The target was the archaeal 50S ribosomal protein L30e: MSESKSKMTLLNQNLRVLVKTGKIVMGEKNVLRNLRTGQVKLLILAGNMPAAKKAEVLHQVSLQNRKVEVFSYPGSSIDLGNQAGRPHMVSAIAVEQAGDSKILDVVKEFS

The starting nanobody, numbered sequentially along its chain, was: QVQLQESGGGLVQAGGSLRLSCAASGRTSGIVTMGWFRQAPGKEREFVAAILLSIGIPNYADSVKGRFTISRDNAKNTVYLQMNSLKPEDTAVYYCAAYALLSSSSAYRYWGQGTQVTVSS

Structure prediction before any mutation:
């Protein structure tokens, strides 16, 4: 089993725990609206997000006084939606609280 | 890496104007946004203005809207902050900031060393 498959399995397991037990916001518009609340710690973006849209999202993150970690999920918005237990695409997830997940640590180690 | 060099700070009377400059060097092609934060003594660093370099869209803190204008010169990798109608409460160290993608799609904010702006009454 390759290390990248193991990392992906761990990432997805923690995403599912995050959705079940954490405090999160899903969807690009909802995420952008929530960034200014001061509670977002991690922003997860779908890997297939178009470059122009990603730049706009990163620009909005840059306006915040506090550090917001940004992670590019290595799957599509369809894949991210599936892991979040949704019947639709999810292009972005904002994490306010990790709950029982180790998502904050897992994304830092993923590289 | 990205290096930022600020200039243009100083002492000015209330109602006056200053223009700050920030030149970026190093790995500048990954920079998405450049802008300014400020920190007064005993206060937290706060956002002032930023500009999305690709298309030139600016954003401002409410406290400076209408008085400050941010602009860019992409050929020089430089942003400018025109500060008009200055007030004593604008007194702070102004820090240039650049928000850039690192090689593995992680984003990072780089800071300049800061330039003092002092507005006397």
């Amino acid at each position: 089993m390759s290390e990248s498959k193991s990392k992906m399995t761990l990432l997805n397991q923690n995403l599912r725990v995050l959705v079940k037990t954490g405090k999160i916001v899903m969807g690009e518009k909802n995420v952008l609206r929530n960034l200014r609340t001061g509670q977002v710690k991690l922003l997860i973006l779908a890997g297939n997000m178009p470059a122009a849209k990603k730049a706009e999202v990163l620009h909005q993150v840059s306006l915040q006084n506090r550090k917001v970690e940004v992670f590019s999920y290595p799957g599509s918005s369809i894949d991210l939606g599936n892991q979040a237990g949704r019947p639709h695409m999810v292009s972005a997830i904002a994490v306010e609280q990790a709950g029982d997940s180790k998502i904050l640590d897992v994304v830092k180690e993923f590289s | 890496q990205v290096q930022l060099q600020e200039s243009g700070g100083g002492l000015v009377q209330a109602g006056g104007s200053l223009r700050l400059s920030c030149a970026a060097s190093g790995r500048t092609s990954g920079i998405v946004t450049m802008g300014w934060f400020r920190q007064a003594p005993g206060k937290e660093r706060e956002f002032v203005a930023a500009i999305l370099l690709s298309i030139g869209i600016p954003n401002y803190a409410d406290s400076v809207k209408g008085r400050f204008t941010i602009s860019r010169d992409n050929a020089k990798n430089t942003v400018y902050l025109q500060m008009n109608s200055l007030k004593p409460e604008d007194t702070a160290v102004y820090y240039c900031a650049a928000y850039a993608l690192l090689s593995s799609s992680s984003a990072y904010r780089y800071w300049g060393q800061g330039t003092q702006v002092t507005v006397s009454s």

Every gain, loss and tie that follows was computed rather than measured, as was every structure.

## Mutant 1: positions 52 and 59

With p.Leu52Tyr/p.Asn59Ser in CDR2, predicted affinity was far lower. The binder's Leu52 had rested against target His59, while its Asn59 had hydrogen-bonded to that histidine and touched target Leu63. The mutant could not be placed reliably. Serine may have been too short for the bond, or tyrosine too bulky, but the pair could not separate these explanations.

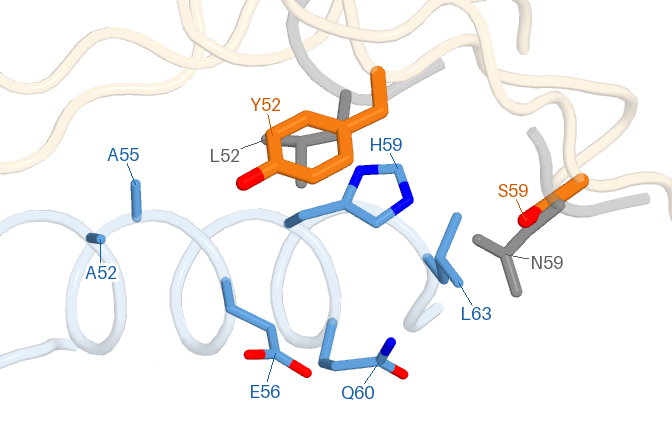
The p.Leu52Tyr/p.Asn59Ser swaps near target Glu56, His59 and Leu63, with old side chains gray, new ones orange and target residues blue. Throughout, dashed lines are the polar contacts of just the one model drawn; the text follows the consensus of the predictions, so the two can differ.

## Mutant 2: positions 32 and 109

The pair p.Val32Ser/p.Arg109Asn ranked far lower than the parent sequence. In CDR1, Val32 had covered Ala55 and Leu58 on a target helix, and in CDR3, Arg109 had hydrogen-bonded to the target backbone at Ser62 and Gln64. No dependable binding geometry emerged. Lost hydrophobic surface or lost reach could each have been responsible.

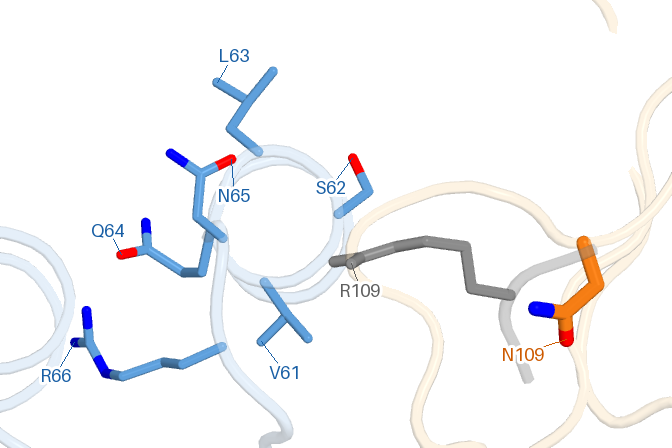
The p.Arg109Asn swap beside target Ser62, Gln64 and Arg66.

## Mutant 3: positions 57 and 59

A large predicted loss followed p.Ile57Val/p.Asn59Tyr, both in CDR2. Ile57 had only grazed target His59, whereas the binder's Asn59 had formed a hydrogen bond with it. That made the bulky tyrosine the likelier cause, although the mutant's placement was too uncertain to show new contacts.

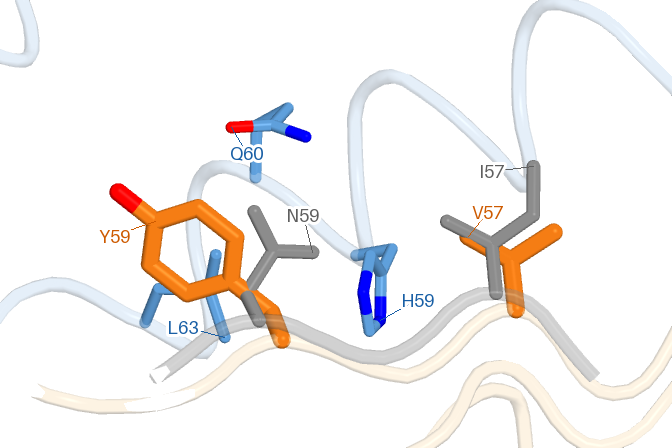
The p.Ile57Val/p.Asn59Tyr swaps near target His59, Gln60 and Leu63.

## Mutant 4: positions 57 and 105

Predicted affinity was higher with p.Ile57Lys/p.Ser105Tyr, and this mutant became the parent sequence. Both old residues had been marginal contacts. Now Lys57 in CDR2 formed a salt bridge with target Glu56. In CDR3, Tyr105 lay against target Phe71, Pro74 and Phe110, a ring-rich surface well suited to an aromatic side chain, and made a backbone-to-backbone hydrogen bond with Ser72 on the target's strand. Either swap could have contributed.

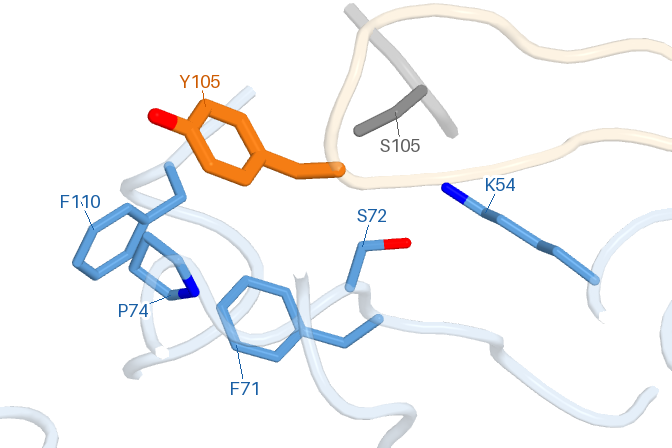
The p.Ser105Tyr swap among target Phe71, Ser72, Pro74 and Phe110.

## Mutant 5: position 58

The single swap p.Pro58Thr brought a predicted gain and was kept. Neither residue at this CDR2 position made lasting contact with the target, so the contacts did not explain the result. Removing proline's constraint on the backbone may have helped its neighbours, Lys57 and Asn59, settle.

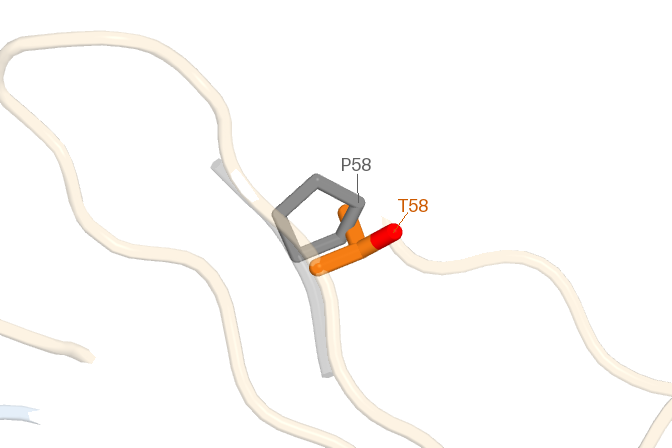
The p.Pro58Thr swap, with no target residue near enough to be drawn.

## Mutant 6: positions 33 and 99

Next, p.Thr33Ser/p.Tyr99Ile ranked higher and took over as the parent sequence. In CDR1, Ser33 preserved threonine's hydrogen bond to target His59 and added one to Ser62. In CDR3, Ile99 met the same target residues as tyrosine had: Leu58, Val61 and Ser62.

Elsewhere, framework Arg45 gained a hydrogen bond to target Asn65, binder Ser106 gained one to target Ser111, and binder Ala107 reached target Leu58. The two smaller side chains may together have allowed a closer fit.

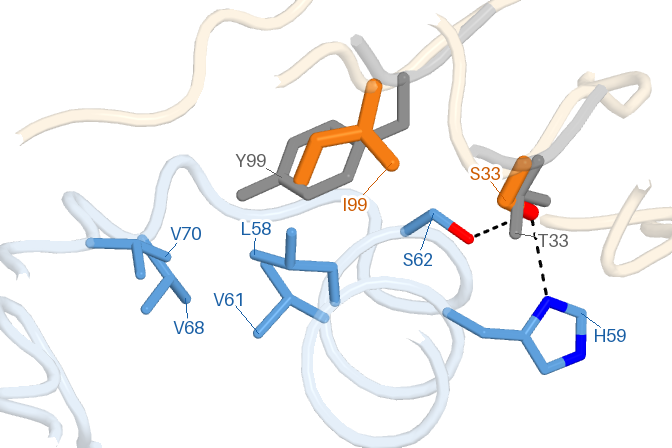
The p.Thr33Ser/p.Tyr99Ile swaps facing target Leu58, His59, Val61 and Ser62.

## Mutant 7: position 107

For p.Ala107Trp in CDR3, the predicted loss was large. Alanine had touched target Leu58, and tryptophan reached Val61 and Val70 as well. However, binder Lys57 lost contact with target Glu56, which Leu52 now touched, and the bond from binder Ser106 to target Ser111 disappeared. The large ring probably shifted the binder at a cost that its extra hydrophobic contact could not repay.

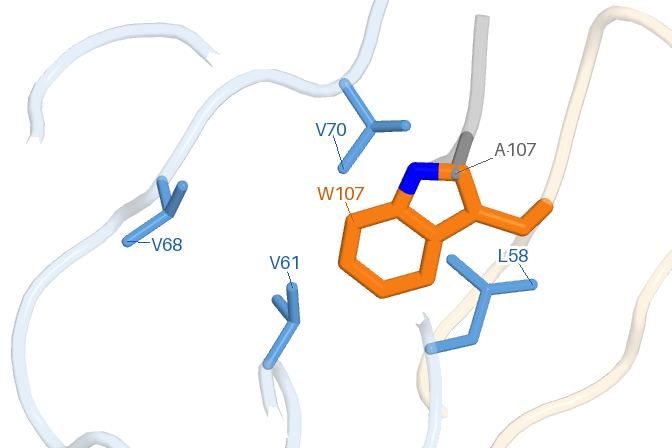
The p.Ala107Trp swap near target Leu58, Val61 and Val70.

## Mutant 8: positions 101 and 109

The CDR3 pair p.Leu101Lys/p.Arg109Phe ranked lower. Lys101 still touched target Leu58, but brought a charge to a hydrophobic contact. Phe109 stayed against target Ser62, yet its ring could not replace arginine's hydrogen bonds to the backbone of Ser62 and Gln64. Both were plausible costs.

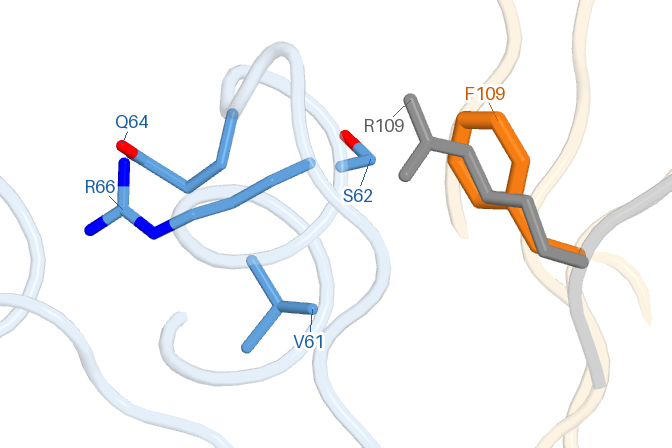
The p.Arg109Phe swap beside target Val61, Ser62 and Gln64.

## Mutant 9: positions 99 and 105

Predicted affinity was lower with p.Ile99Tyr/p.Tyr105Ser, which restored two starting residues. Tyr99 covered the same target residues as isoleucine. Ser105 retained target Phe71 but gave up Pro74, Phe110 and the backbone bond to Ser72. The contacts made by binder Ser106 and Ala107 also went, and new bonds from Ser104 to target Lys54 and Arg109 to target Val61 evidently did not compensate.

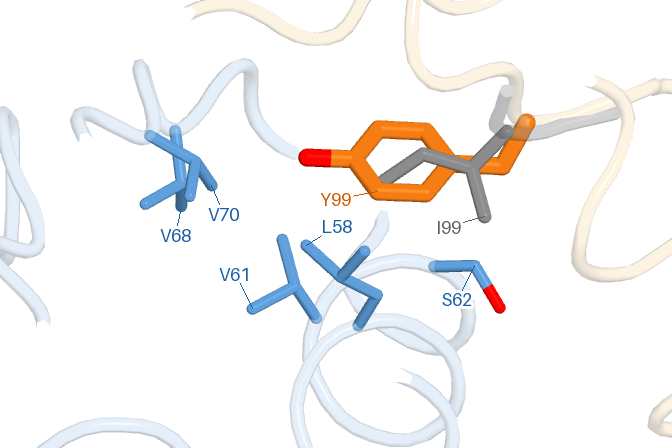
The p.Ile99Tyr swap facing target Leu58, Val61 and Ser62.

## Mutant 10: positions 104 and 108

With p.Ser104Pro/p.Tyr108Gly came a predicted gain and a new parent sequence. Both CDR3 positions were peripheral. Pro104 skimmed target Lys54 and Ser72, much as serine had skimmed Ser72, and Gly108 dropped tyrosine's faint contact with target Ser111. The binder even lost Ser106's bond to Ser111 and Ala107's contact with target Leu58. The contacts therefore offered no explanation, although a rigid proline and a flexible glycine might have favored a better loop shape.

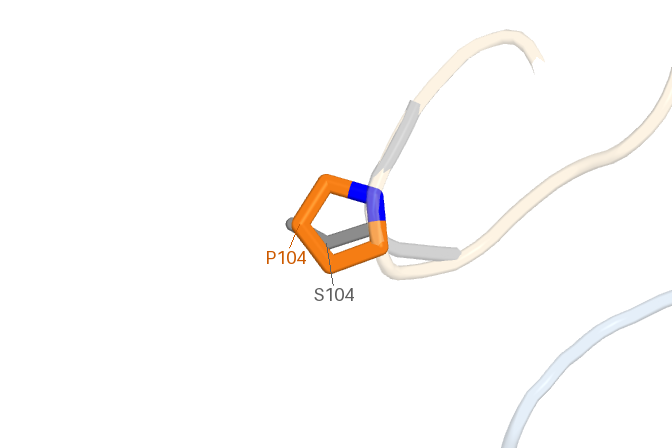
The p.Ser104Pro swap, with no target residue close enough to appear.

## Mutant 11: positions 59 and 105

The combination p.Asn59Asp/p.Tyr105Val ranked far lower. Binder Asp59 preserved the contacts with target His59 and Leu63, but added a negative charge. Val105 held on to target Phe71 and the Ser72 backbone bond, while exchanging Pro74 and Phe110 for Ser111. Pro104 gained a backbone bond to target Lys54. The missing ring, the new charge or both may have driven the drop.

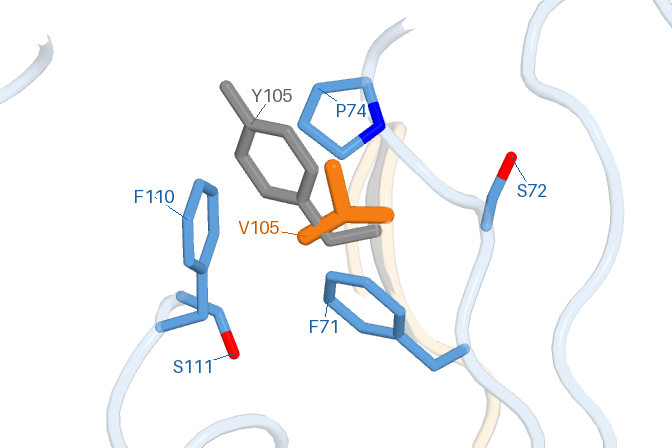
The p.Tyr105Val swap near target Phe71, Pro74, Phe110 and Ser111.

## Mutant 12: position 105

On its own, p.Tyr105Glu gave a lower predicted affinity. Glutamate still reached target Phe71 and Phe110 and kept the backbone bond to Ser72, and binder Pro104 again bonded to target Lys54. Contact with target Pro74 was lost, however, and a carboxylate was probably a poor substitute for a ring on this nonpolar surface.

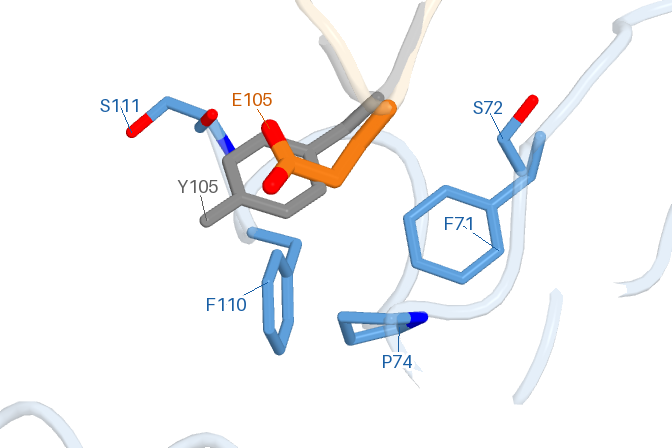
The p.Tyr105Glu swap among target Phe71, Ser72, Pro74 and Phe110.

## Mutant 13: positions 52 and 99

A predicted loss accompanied p.Leu52Phe/p.Ile99Val. Phe52 touched target Ala55, Glu56 and His59 just as leucine had, while the shorter Val99 no longer reached target Val61. Binder Arg109 moved a backbone bond from target Ser62 to Val61, and Ala107 regained target Leu58. An underfilled site at 99 was a reasonable explanation, though the extra bulk at 52 could not be excluded.

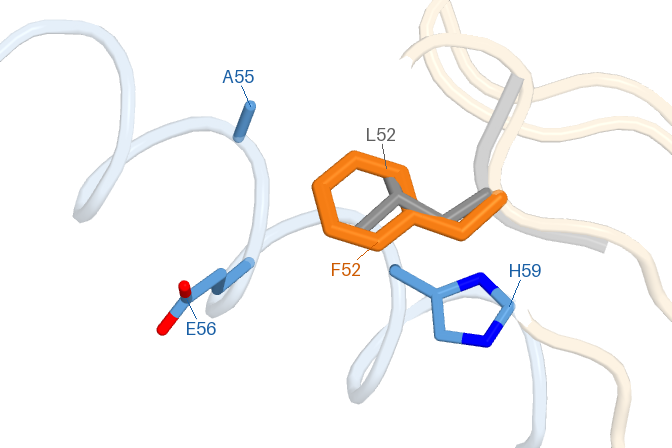
The p.Leu52Phe swap beside target Ala55, Glu56 and His59.

## Mutant 14: positions 50 and 105

Against the parent sequence, p.Ala50Gly/p.Tyr105Ser ranked lower. Ala50 in CDR2 had lightly brushed target His59, Ser62 and Leu63, and glycine lost the Ser62 contact. Ser105 kept target Phe71 and the Ser72 backbone bond but left Pro74 and Phe110 uncovered, which looked like the greater sacrifice.

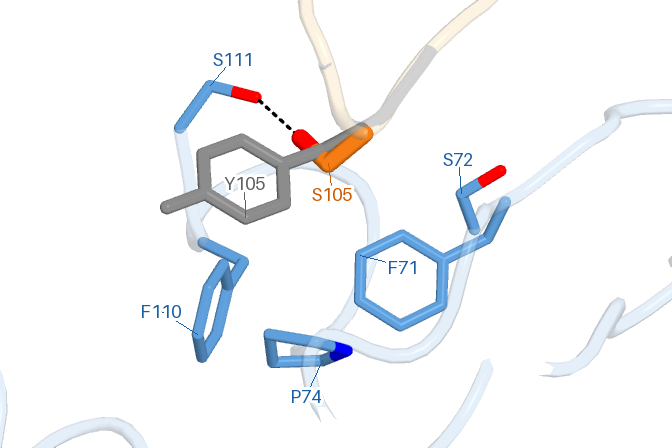
The p.Tyr105Ser swap near target Phe71, Pro74 and Phe110.

## Mutant 15: position 50

Predicted affinity was far lower after p.Ala50Gln. Glutamine turned alanine's light contacts with target His59, Ser62 and Leu63 into firm ones and hydrogen-bonded to Ser62. Binder Ala107 also touched target Leu58, but Ser33 lost its own bond to Ser62. The longer side chain seemed to crowd a tight space and displace an existing partner.

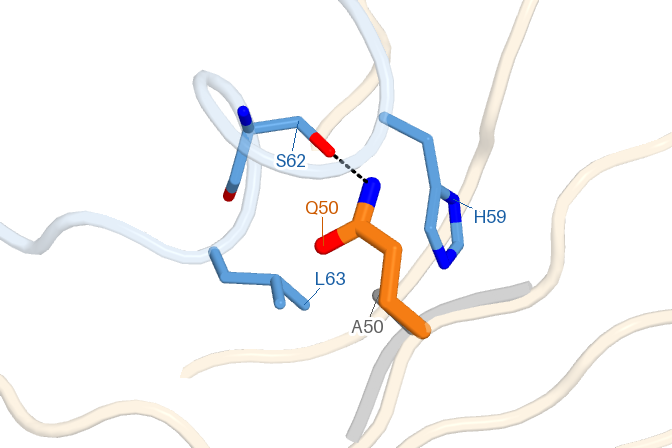
The p.Ala50Gln swap facing target His59, Ser62 and Leu63.

## Mutant 16: position 105

Tested alone, p.Tyr105Ser produced a predicted loss. The backbone bond to target Ser72 and the contact with Phe71 survived, while Pro74 and Phe110 were out of reach. This isolated the value of the tyrosine side chain, and suggested that its removal had contributed to the losses in mutants 9 and 14.

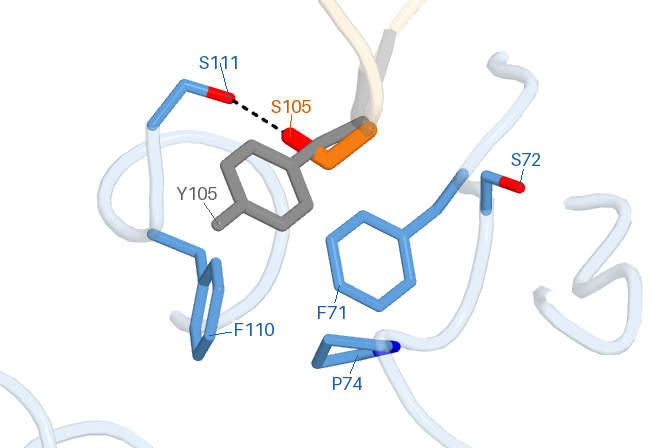
The p.Tyr105Ser swap beside target Phe71, Ser72, Pro74 and Phe110.

## Mutant 17: positions 33 and 105

The pair p.Ser33Gly/p.Tyr105Asp ranked far lower. Glycine removed the hydroxyl of a residue that had bonded to target His59 and Ser62, and aspartate put a short, charged group where tyrosine had met target Phe71, Pro74 and Phe110. No trustworthy arrangement of the complex was found, perhaps because two anchors were disturbed at once.

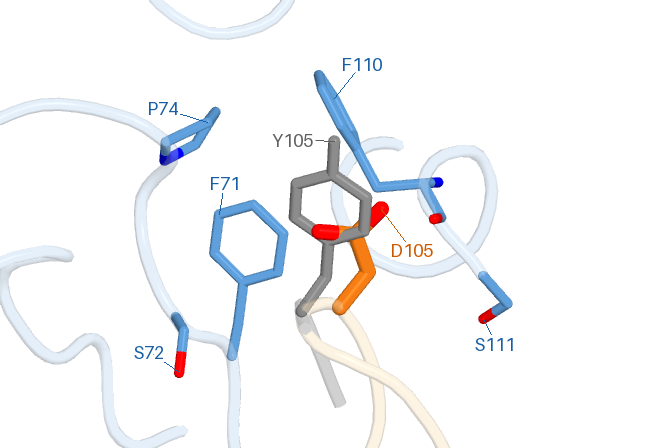
The p.Tyr105Asp swap, laid onto the parent's pose, near target Phe71, Pro74 and Phe110.

## Mutant 18: positions 99 and 101

With p.Ile99Phe/p.Leu101Val, predicted affinity was essentially unchanged, and the parent sequence stayed. Phe99 kept target Leu58, Val61 and Ser62 and added Val70, while Val101 nearly withdrew from Leu58. Binder Ala107 picked up both Leu58 and Val70. Growth at one position may have offset shrinkage at the other.

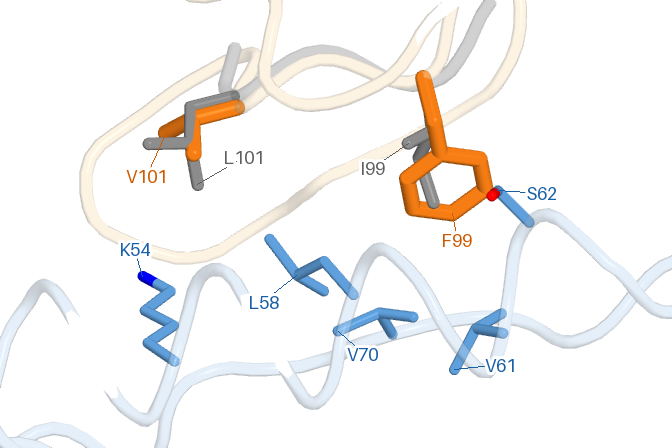
The p.Ile99Phe/p.Leu101Val swaps near target Leu58, Val61, Ser62 and Val70.

## What the predictions favored

The best design was mutant 10, which ranked far higher than the start and had a confidently predicted interface. It carried p.Thr33Ser/p.Ile57Lys/p.Pro58Thr/p.Tyr99Ile/p.Ser104Pro/p.Ser105Tyr/p.Tyr108Gly.

Its sequence was: QVQLQESGGGLVQAGGSLRLSCAASGRTSGIVSMGWFRQAPGKEREFVAAILLSIGKTNYADSVKGRFTISRDNAKNTVYLQMNSLKPEDTAVYYCAAIALLSPYSAGRYWGQGTQVTVSS

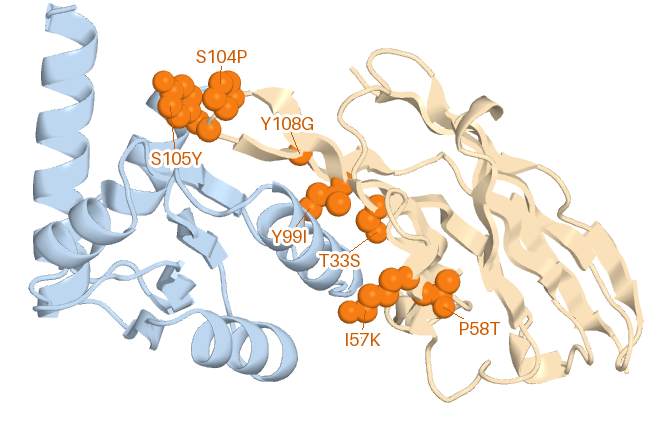
The final complex, with the target pale blue, the binder pale orange and side chains that differ from the start as orange spheres.

The predictions favored a binder that gripped the target helix from Ala55 to Leu63 with matched chemistry. Hydrophobic Val32, Ile99 and Leu101 covered target Leu58, and Ile99 also reached Val61. Small, polar Ser33 and Asn59 hydrogen-bonded to target His59, with Leu52 alongside. Arg109 supplied the length and donors to reach the target backbone at Ser62 and Gln64, while framework Phe37, Arg45 and Phe47 held the target from Leu63 to Asn65. Most of these preferences rested on contacts and paired swaps.

The clearest side-chain preference was for tyrosine at binder position 105, against target Phe71, Pro74 and Phe110. Threonine was preferred over proline at 58, and Pro104 with Gly108 helped as a pair, all with little direct contact. Lys57 was retained, but its salt bridge was not among the final design's main contacts.

The predictions argued against small or acidic residues at 105, against removing the hydrogen-bonding groups at 33, 59 and 109, and against bulk at 50 and 107, where added contacts came with large predicted losses.